Side-chain swaps in a nanobody against a Streptomyces carrier domain

The target is a carrier domain-containing protein from an unclassified Streptomyces.

Target sequence: MSVSKQAFTDERAPYDEFMKELWAEVLGVEIDYDRGFLDNGGDSFRAVQIVNRVFEETGKEIDYLDVLEAQSPGALSRLLASAPSGR

Starting nanobody, numbered sequentially along the chain: EVQLVESGGGLVQPGGSLRLSCVGSGRSLSDYLVGWYRQAPGQEPEFLARIGRRGTTNYADSVKGRFTISRDLAKSTVYLQMDYLKPEDTAVYYCNAIGSDVFGDAWGQGTQVTVSS

The predicted pose of the binder on its target:
Amino acid sequence: MSVSKQAFTDERAPYDEFMKELWAEVLGVEIDYDRGFLDNGGDSFRAVQIVNRVFEETGKEIDYLDVLEAQSPGALSRLLASAPSGR
Amino acid sequence: EVQLVESGGGLVQPGGSLRLSCVGSGRSLSDYLVGWYRQAPGQEPEFLARIGRRGTTNYADSVKGRFTISRDLAKSTVYLQMDYLKPEDTAVYYCNAIGSDVFGDAWGQGTQVTVSS
């Protein structure tokens, strides 16, 4: 049973765990959560993968440049929380 | 698309300084993520520094404290200030710009930096 699913029904950080897991999956490495997407080995094409997966899972559109400039998974999570749907 | 031209390279003694310029034309650089890279013969390209659309900067650990990226958007120019240069900094230096078009980065043709006594 995933205890973290129930612990994350708290709305304070709705996308933090999603984003951490997504970065790890797309980049294929252990993520330093204090460093940016590019500093964790990202590039433009992997940033597009992030954008596509975010849209698939949340219905929200973010610019792949926002992914490239993200200074941490948490920063991108917070940007996603404020992003409008259907961009 | 934006077109980039680097300048400011040259021959410099160890311990010296150079400032590289990357001038964009065709489009303003204000909507671009702009970075500096270098490549020495027989080596893979190395990321050095990047400045984001809102001015956030990032540096490779190898140059942090010695290199500074900055920009003057009115002149459509991004700079790389390089201080305390060492022979291992010898390379061709490139700027690149990433905009909303995902199909490719814009790259300049490069400027040679040679650090030698």
């Amino acid at each position: 049973m995933s205890v973290s699913k129930q612990a994350f029904t708290d709305e304070r950080a709705p996308y933090d765990e999603f984003m951490k897991e997504l970065w790890a999956e797309v980049l294929g490495v252990e993520i330093d959560y204090d460093r940016g997407f590019l500093d964790n080995g990202g590039d433009s094409f992997r940033a597009v993968q992030i954008v596509n997966r975010v849209f698939e899972e949340t219905g929200k559109e973010i610019d792949y440049l926002d992914v490239l400039e993200a200074q941490s998974p948490g920063a991108l999570s917070r940007l996603l929380a404020s992003a409008p749907s259907g961009r | 698309e934006v077109q980039l031209v680097e300048s400011g390279g040259g021959l410099v003694q160890p311990g010296g300084s150079l400032r590289l310029s990357c001038v964009g034309s065709g489009r303003s650089l204000s909507d671009y993520l702009v970075g500096w890279y270098r490549q020495a013969p027989g080596q893979e390209p190395e990321f050095l520094a990047r400045i984001g659309r809102r001015g956030t900067t990032n540096y490779a650990d190898s140059v942090k404290g010695r290199f500074t990226i900055s920009r003057d958007l009115a002149k459509s120019t991004v700079y790389l200030q390089m201080d305390y240069l060492k022979p291992e900094d010898t390379a061709v230096y490139y700027c690149n710009a990433i905009g909303s078009d995902v199909f490719g980065d814009a790259w300049g043709q490069g400027t040679q930096v040679t650090v030698s006594s």

Every structure and every verdict on binding here comes from computation, not experiment.

The first design swaps R53L in the binder's CDR2, leaving the predicted hold on the target far looser than that of its parent, the best design so far. R53 forms salt bridges with target D63, D66 and E69, packs against L65 and E69, and hydrogen-bonds to E69 through the backbone. With leucine, no reliable complex emerges. A neutral side chain cannot pair with this acidic cluster, which probably explains the loss.

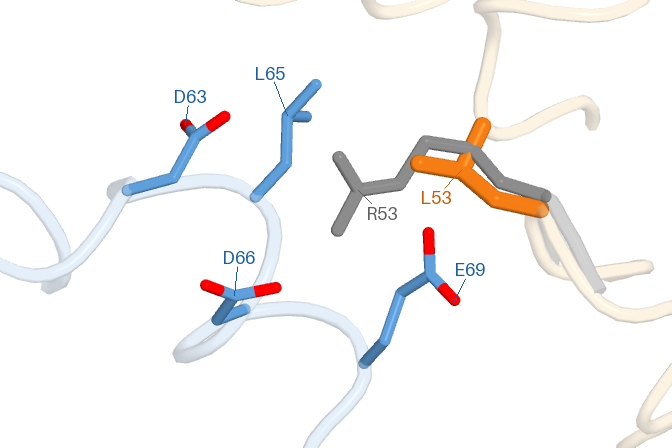
R53L laid onto the parent's pose, with the old side chain gray, the new one orange and target D63, L65, D66 and E69 blue. The close-ups each come from a single predicted structure, whose polar contacts are dashed; only those that persist from model to model count as bonds in the text.

The effect of T56V with N58D, both in CDR2, is a reduction in predicted binding. T56 rests against target Q71, whereas valine only grazes it. N58 hydrogen-bonds to Q71, whereas aspartate puts a negative charge near target D39. Binder F103 gains packing on target V48, but apparently too little to offset the lost contacts and likely repulsion.

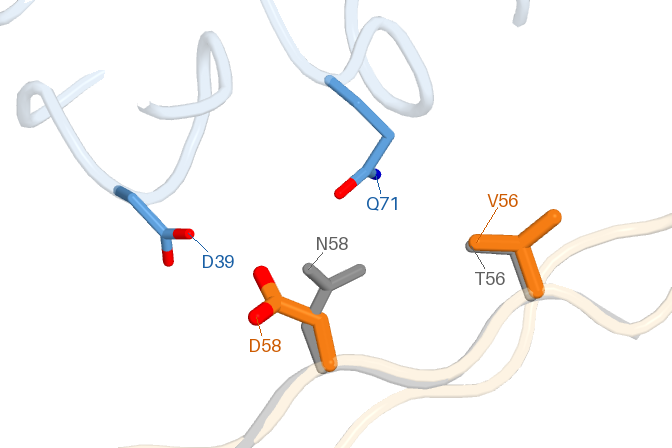
N58D and T56V with target D39 and Q71.

Summed up briefly, the prediction for R50Y in CDR2 is far worse. R50 packs against target L38 and forms a salt bridge with D39, while the tyrosine design finds no dependable pose. A ring could offer packing, but it has no positive charge for the aspartate.

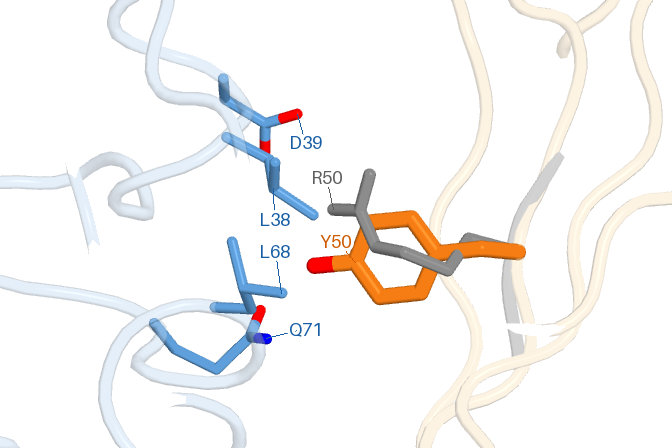
R50Y laid onto the parent's pose, with target L38, D39, L68 and Q71.

Pairing N58E with S100A in CDR3 leaves the modelled grip far looser than the parent's. No convincing complex forms. Glutamate would again bring an acid near target D39, in place of the amide that bonds to Q71. S100 only brushes target Y64 and L65, making position 58 the likelier culprit, though the swaps are not separated.

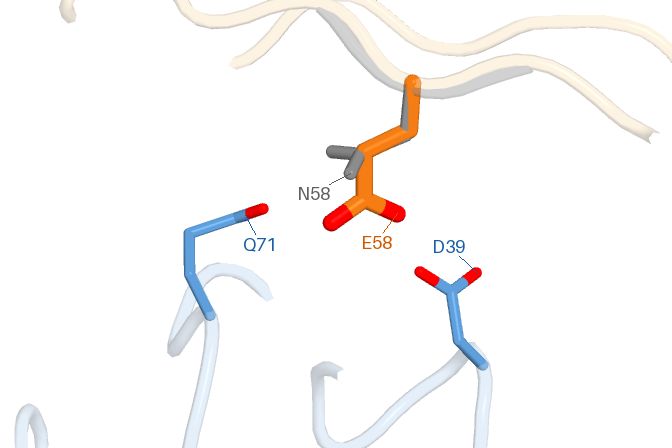
N58E laid onto the parent's pose, with target D39 and Q71.

The effect of N58W with I98Y in CDR3 is a large drop in computed binding. In the parent, N58 bonds to target Q71, and I98 lies lightly against S44, Y64, L65 and L68. The variant's placement is uncertain. Either bulky ring might crowd the interface, and we cannot apportion the blame.

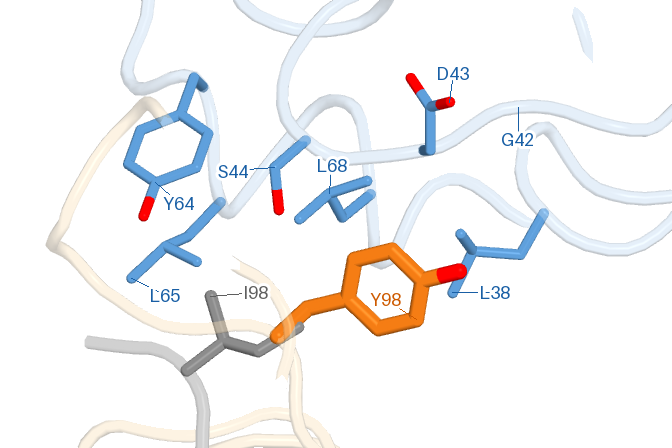
I98Y with target residues including S44, Y64, L65 and L68.

N58M, made alone, earns a predicted verdict of far worse. Methionine is flexible and uncharged, yet this design also lacks a trustworthy pose. It cannot reproduce the amide's hydrogen bond to target Q71, which suggests that the short polar side chain matters in itself.

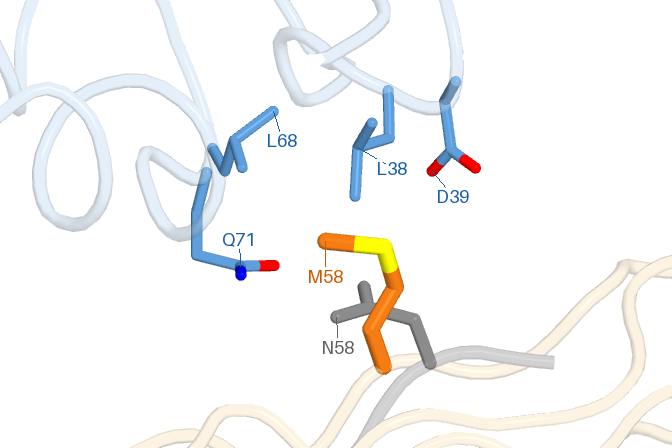
N58M with target L38, D39, L68 and Q71.

Swapping D101R and G104Q in CDR3 leaves the predicted hold tighter. Residue 101 only skims target Y64 before and after, and residue 104 makes no lasting contact in either form. The changes appear elsewhere: binder F103 now packs against target S44 and F45, while binder L33 loses its packing on L68. The pair may reshape the loop, or a more positive charge may suit the acidic target, but neither swap can be credited alone. This design becomes the parent.

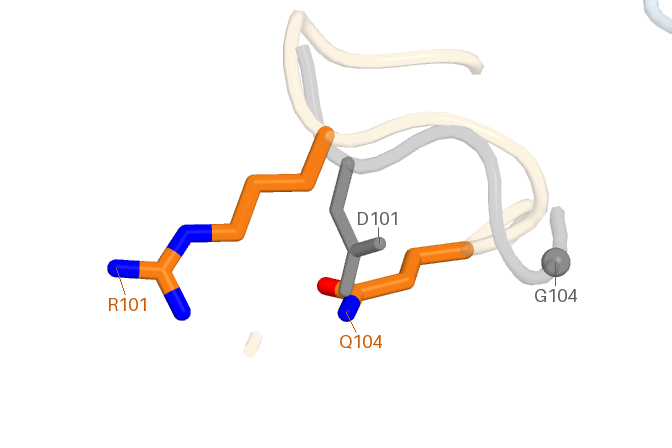
D101R and G104Q, with no target residue near enough to draw.

The effect of R53K with G99K in CDR3 is a steep reduction in expected binding, with no credible pose. Lysine keeps the charge at 53 but lacks the broad guanidinium group that engages target D63, D66 and E69. The other lysine adds bulk where G99 makes a backbone hydrogen bond to target Y64. Either change could be responsible.

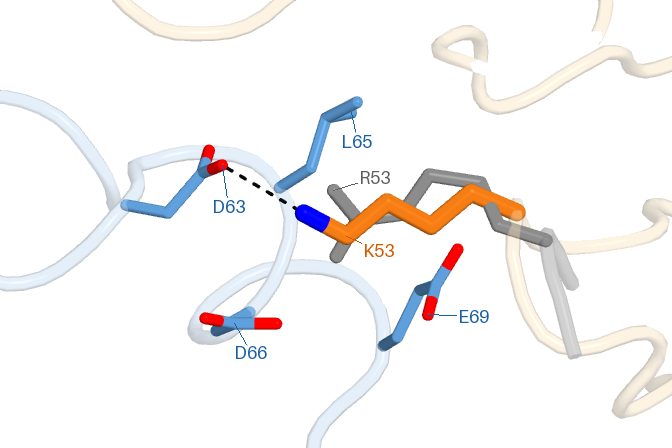
R53K with target D63, L65, D66 and E69.

R50G together with F103H in CDR3 comes out far worse in the prediction. Glycine removes the side chain that meets target L38 and D39, and histidine puts a smaller, more polar ring where phenylalanine packs on S44 and F45. The complex no longer settles into a clear arrangement. Losing R50 could be enough, as R50Y suggests, so we learn little about histidine.

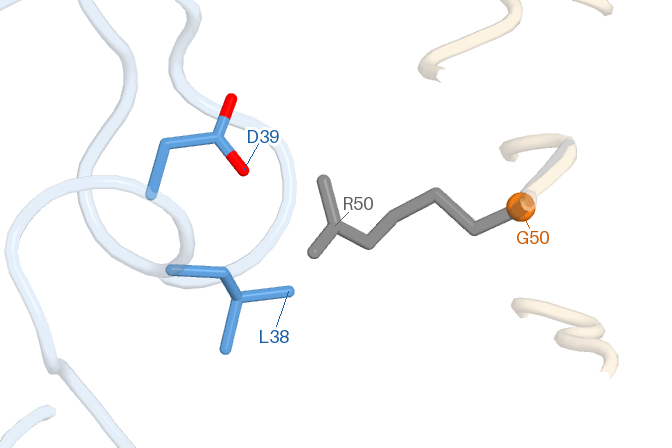
R50G laid onto the parent's pose, with target L38 and D39.

G99S leaves the computed hold looser than the parent's. The backbone hydrogen bond to target Y64 survives, and binder S100 gains a hydrogen bond to target D63. However, binder V102 loses its packing on target V48 and Y64. A side chain at 99 seems to shift the loop, trading hydrophobic contact for a less valuable polar one.

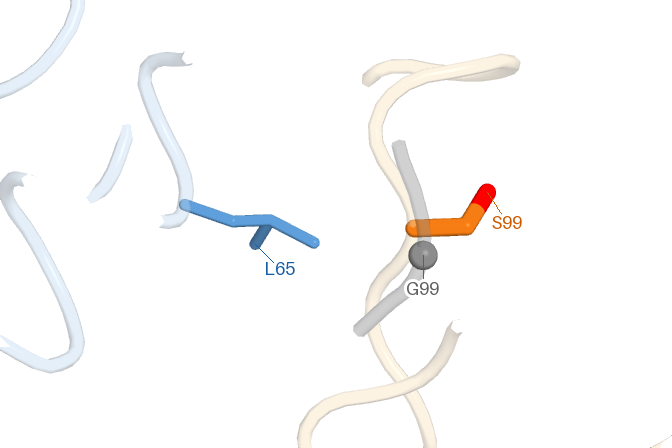
G99S with target L65.

The effect of T56I with V102P in CDR3 is an improvement in predicted binding. Isoleucine packs against target Q71 as threonine does, and proline takes over valine's contacts with V48 and Y64. Binder F103 now reaches target V48 as well as S44 and F45. Isoleucine offers more nonpolar surface, and proline may stiffen the loop in a useful shape, though their shares are unknown. Both swaps carry forward into the new parent.

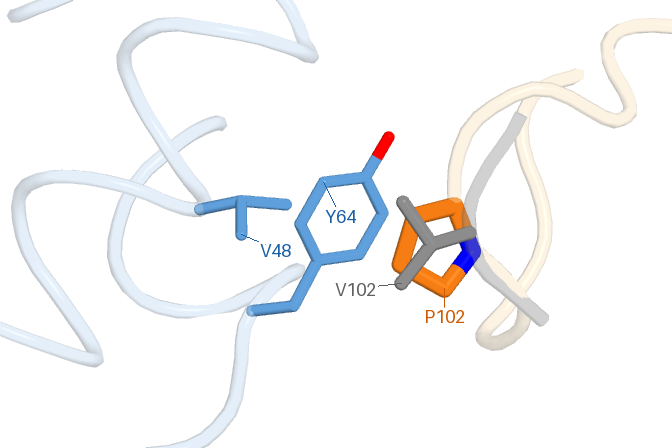
V102P with target V48 and Y64.

If I had to sum up N58R with P102L, the prediction would be far worse. Arginine might seem a natural partner for target D39, but it replaces the short amide that bonds to Q71. Leucine, meanwhile, removes the proline ring lying against target V48 and Y64. No reliable pose results, in line with the other swaps at 58, although leucine may contribute.

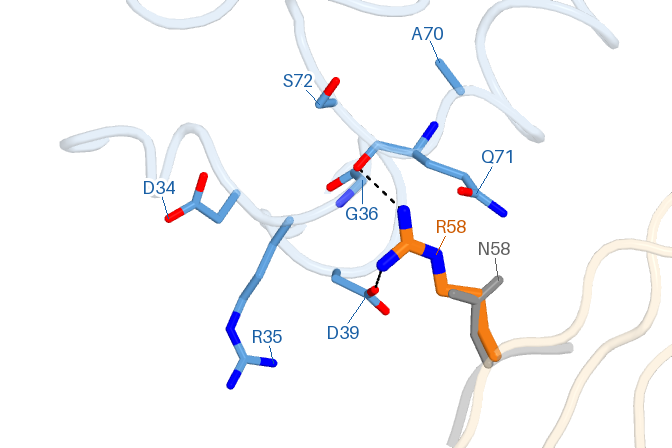
N58R with target residues including R35, D39 and Q71.

Combining L33F in CDR1 with F103L leaves the modelled hold far looser. In the parent, L33 packs against target E69, and F103 covers S44, F45 and V48. The variant cannot be placed with confidence. Both positions stay hydrophobic, so shape is the probable issue: too much bulk at 33, too little at 103, or both.

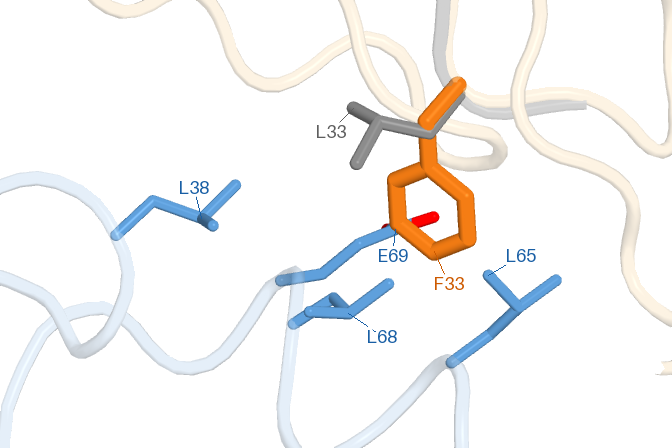
L33F laid onto the parent's pose, with target L38, L65, L68 and E69.

The effect of D105K in CDR3 is a reduction in computed binding. Aspartate makes only glancing contact with target S44, and lysine makes no consistent contact. So small a change in contacts does not explain the result, but evidently adding positive charge is no general recipe, even against an acidic target.

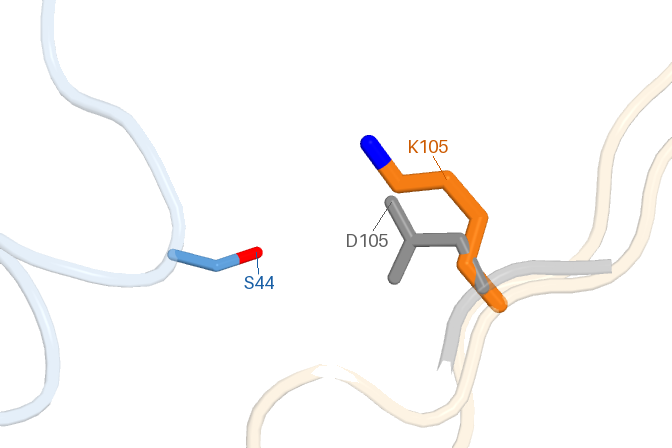
D105K with target S44.

In a word, the prediction for I98L with R101N is worse. In the current parent I98 packs against target L68, whereas leucine only brushes S44, L65 and L68. Residue 101 still just skims target Y64, and binder F103 loses its packing on S44. Isoleucine's branching may fit better here, but the lost charge at 101 could also matter.

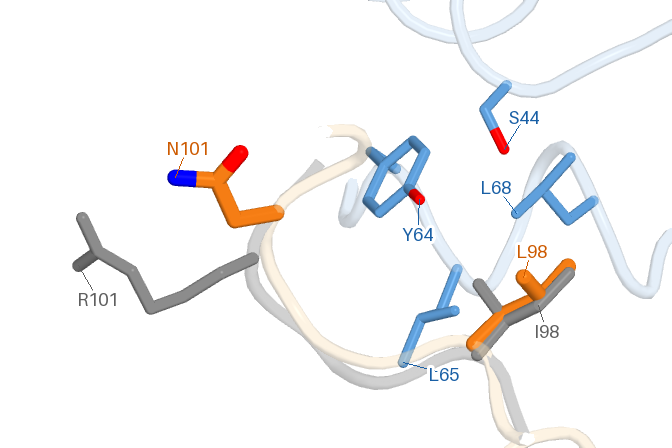
I98L and R101N with target S44, Y64, L65 and L68.

G52T in CDR2 leaves the predicted hold tighter than the parent's. Glycine hardly reaches target E69, while threonine packs against it, plausibly filling a small gap next to binder R53. A salt bridge between binder D61 and target R35 disappears, yet the design gains overall, and the swap is kept.

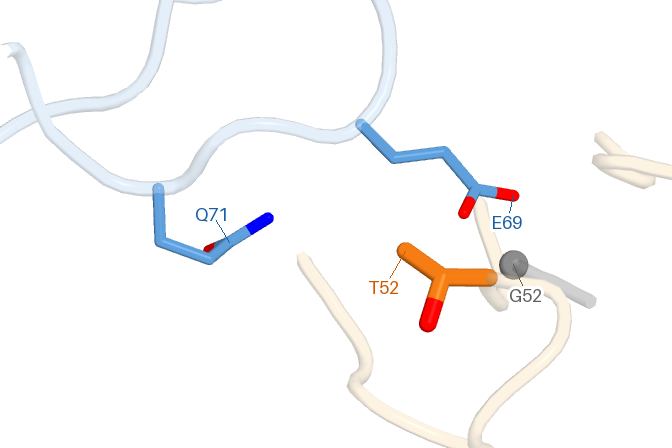
G52T with target E69 and Q71.

That design is the best of the run, carrying G52T, T56I, D101R, V102P and G104Q. It is predicted to bind far better than the starting nanobody, with a confidently modelled interface.

Final sequence: EVQLVESGGGLVQPGGSLRLSCVGSGRSLSDYLVGWYRQAPGQEPEFLARITRRGITNYADSVKGRFTISRDLAKSTVYLQMDYLKPEDTAVYYCNAIGSRPFQDAWGQGTQVTVSS

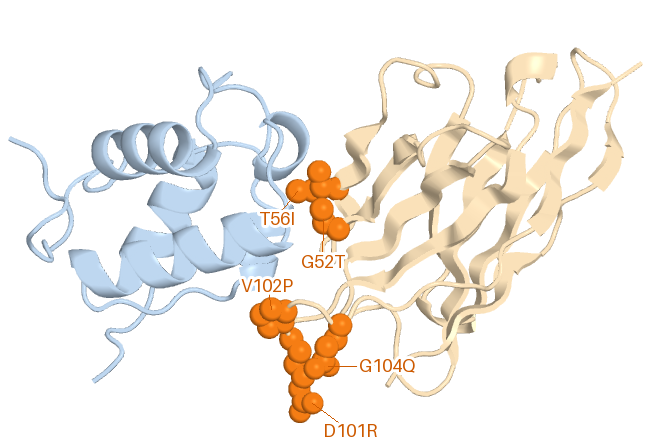
The final complex, with the target pale blue, the binder pale orange and side chains that differ from the start as orange spheres.

Against this target, the predictions favor a binder that pairs charges precisely through CDR2 and packs closely through CDR3. In CDR2, that means arginine at 50 for target L38 and D39, arginine at 53 for the acidic D63, D66 and E69, and asparagine at 58 for Q71. Around them, threonine at 52 rests on target E69 and isoleucine at 56 on Q71, while leucine at 33 in CDR1 meets L65 and E69.

In CDR3, the predictions favor isoleucine at 98 against target L65 and L68, glycine at 99, proline at 102 against V48 and Y64, and phenylalanine at 103 over S44, F45 and V48. R101 and Q104 seem to help indirectly, as a pair. The evidence is firmest for positions 50, 52, 53, 58 and 99, which are tested by single swaps. The changes to avoid are removing either CDR2 arginine, replacing N58, placing an acid near target D39, giving position 99 a side chain, and adding positive charge where it has no partner, as at 105.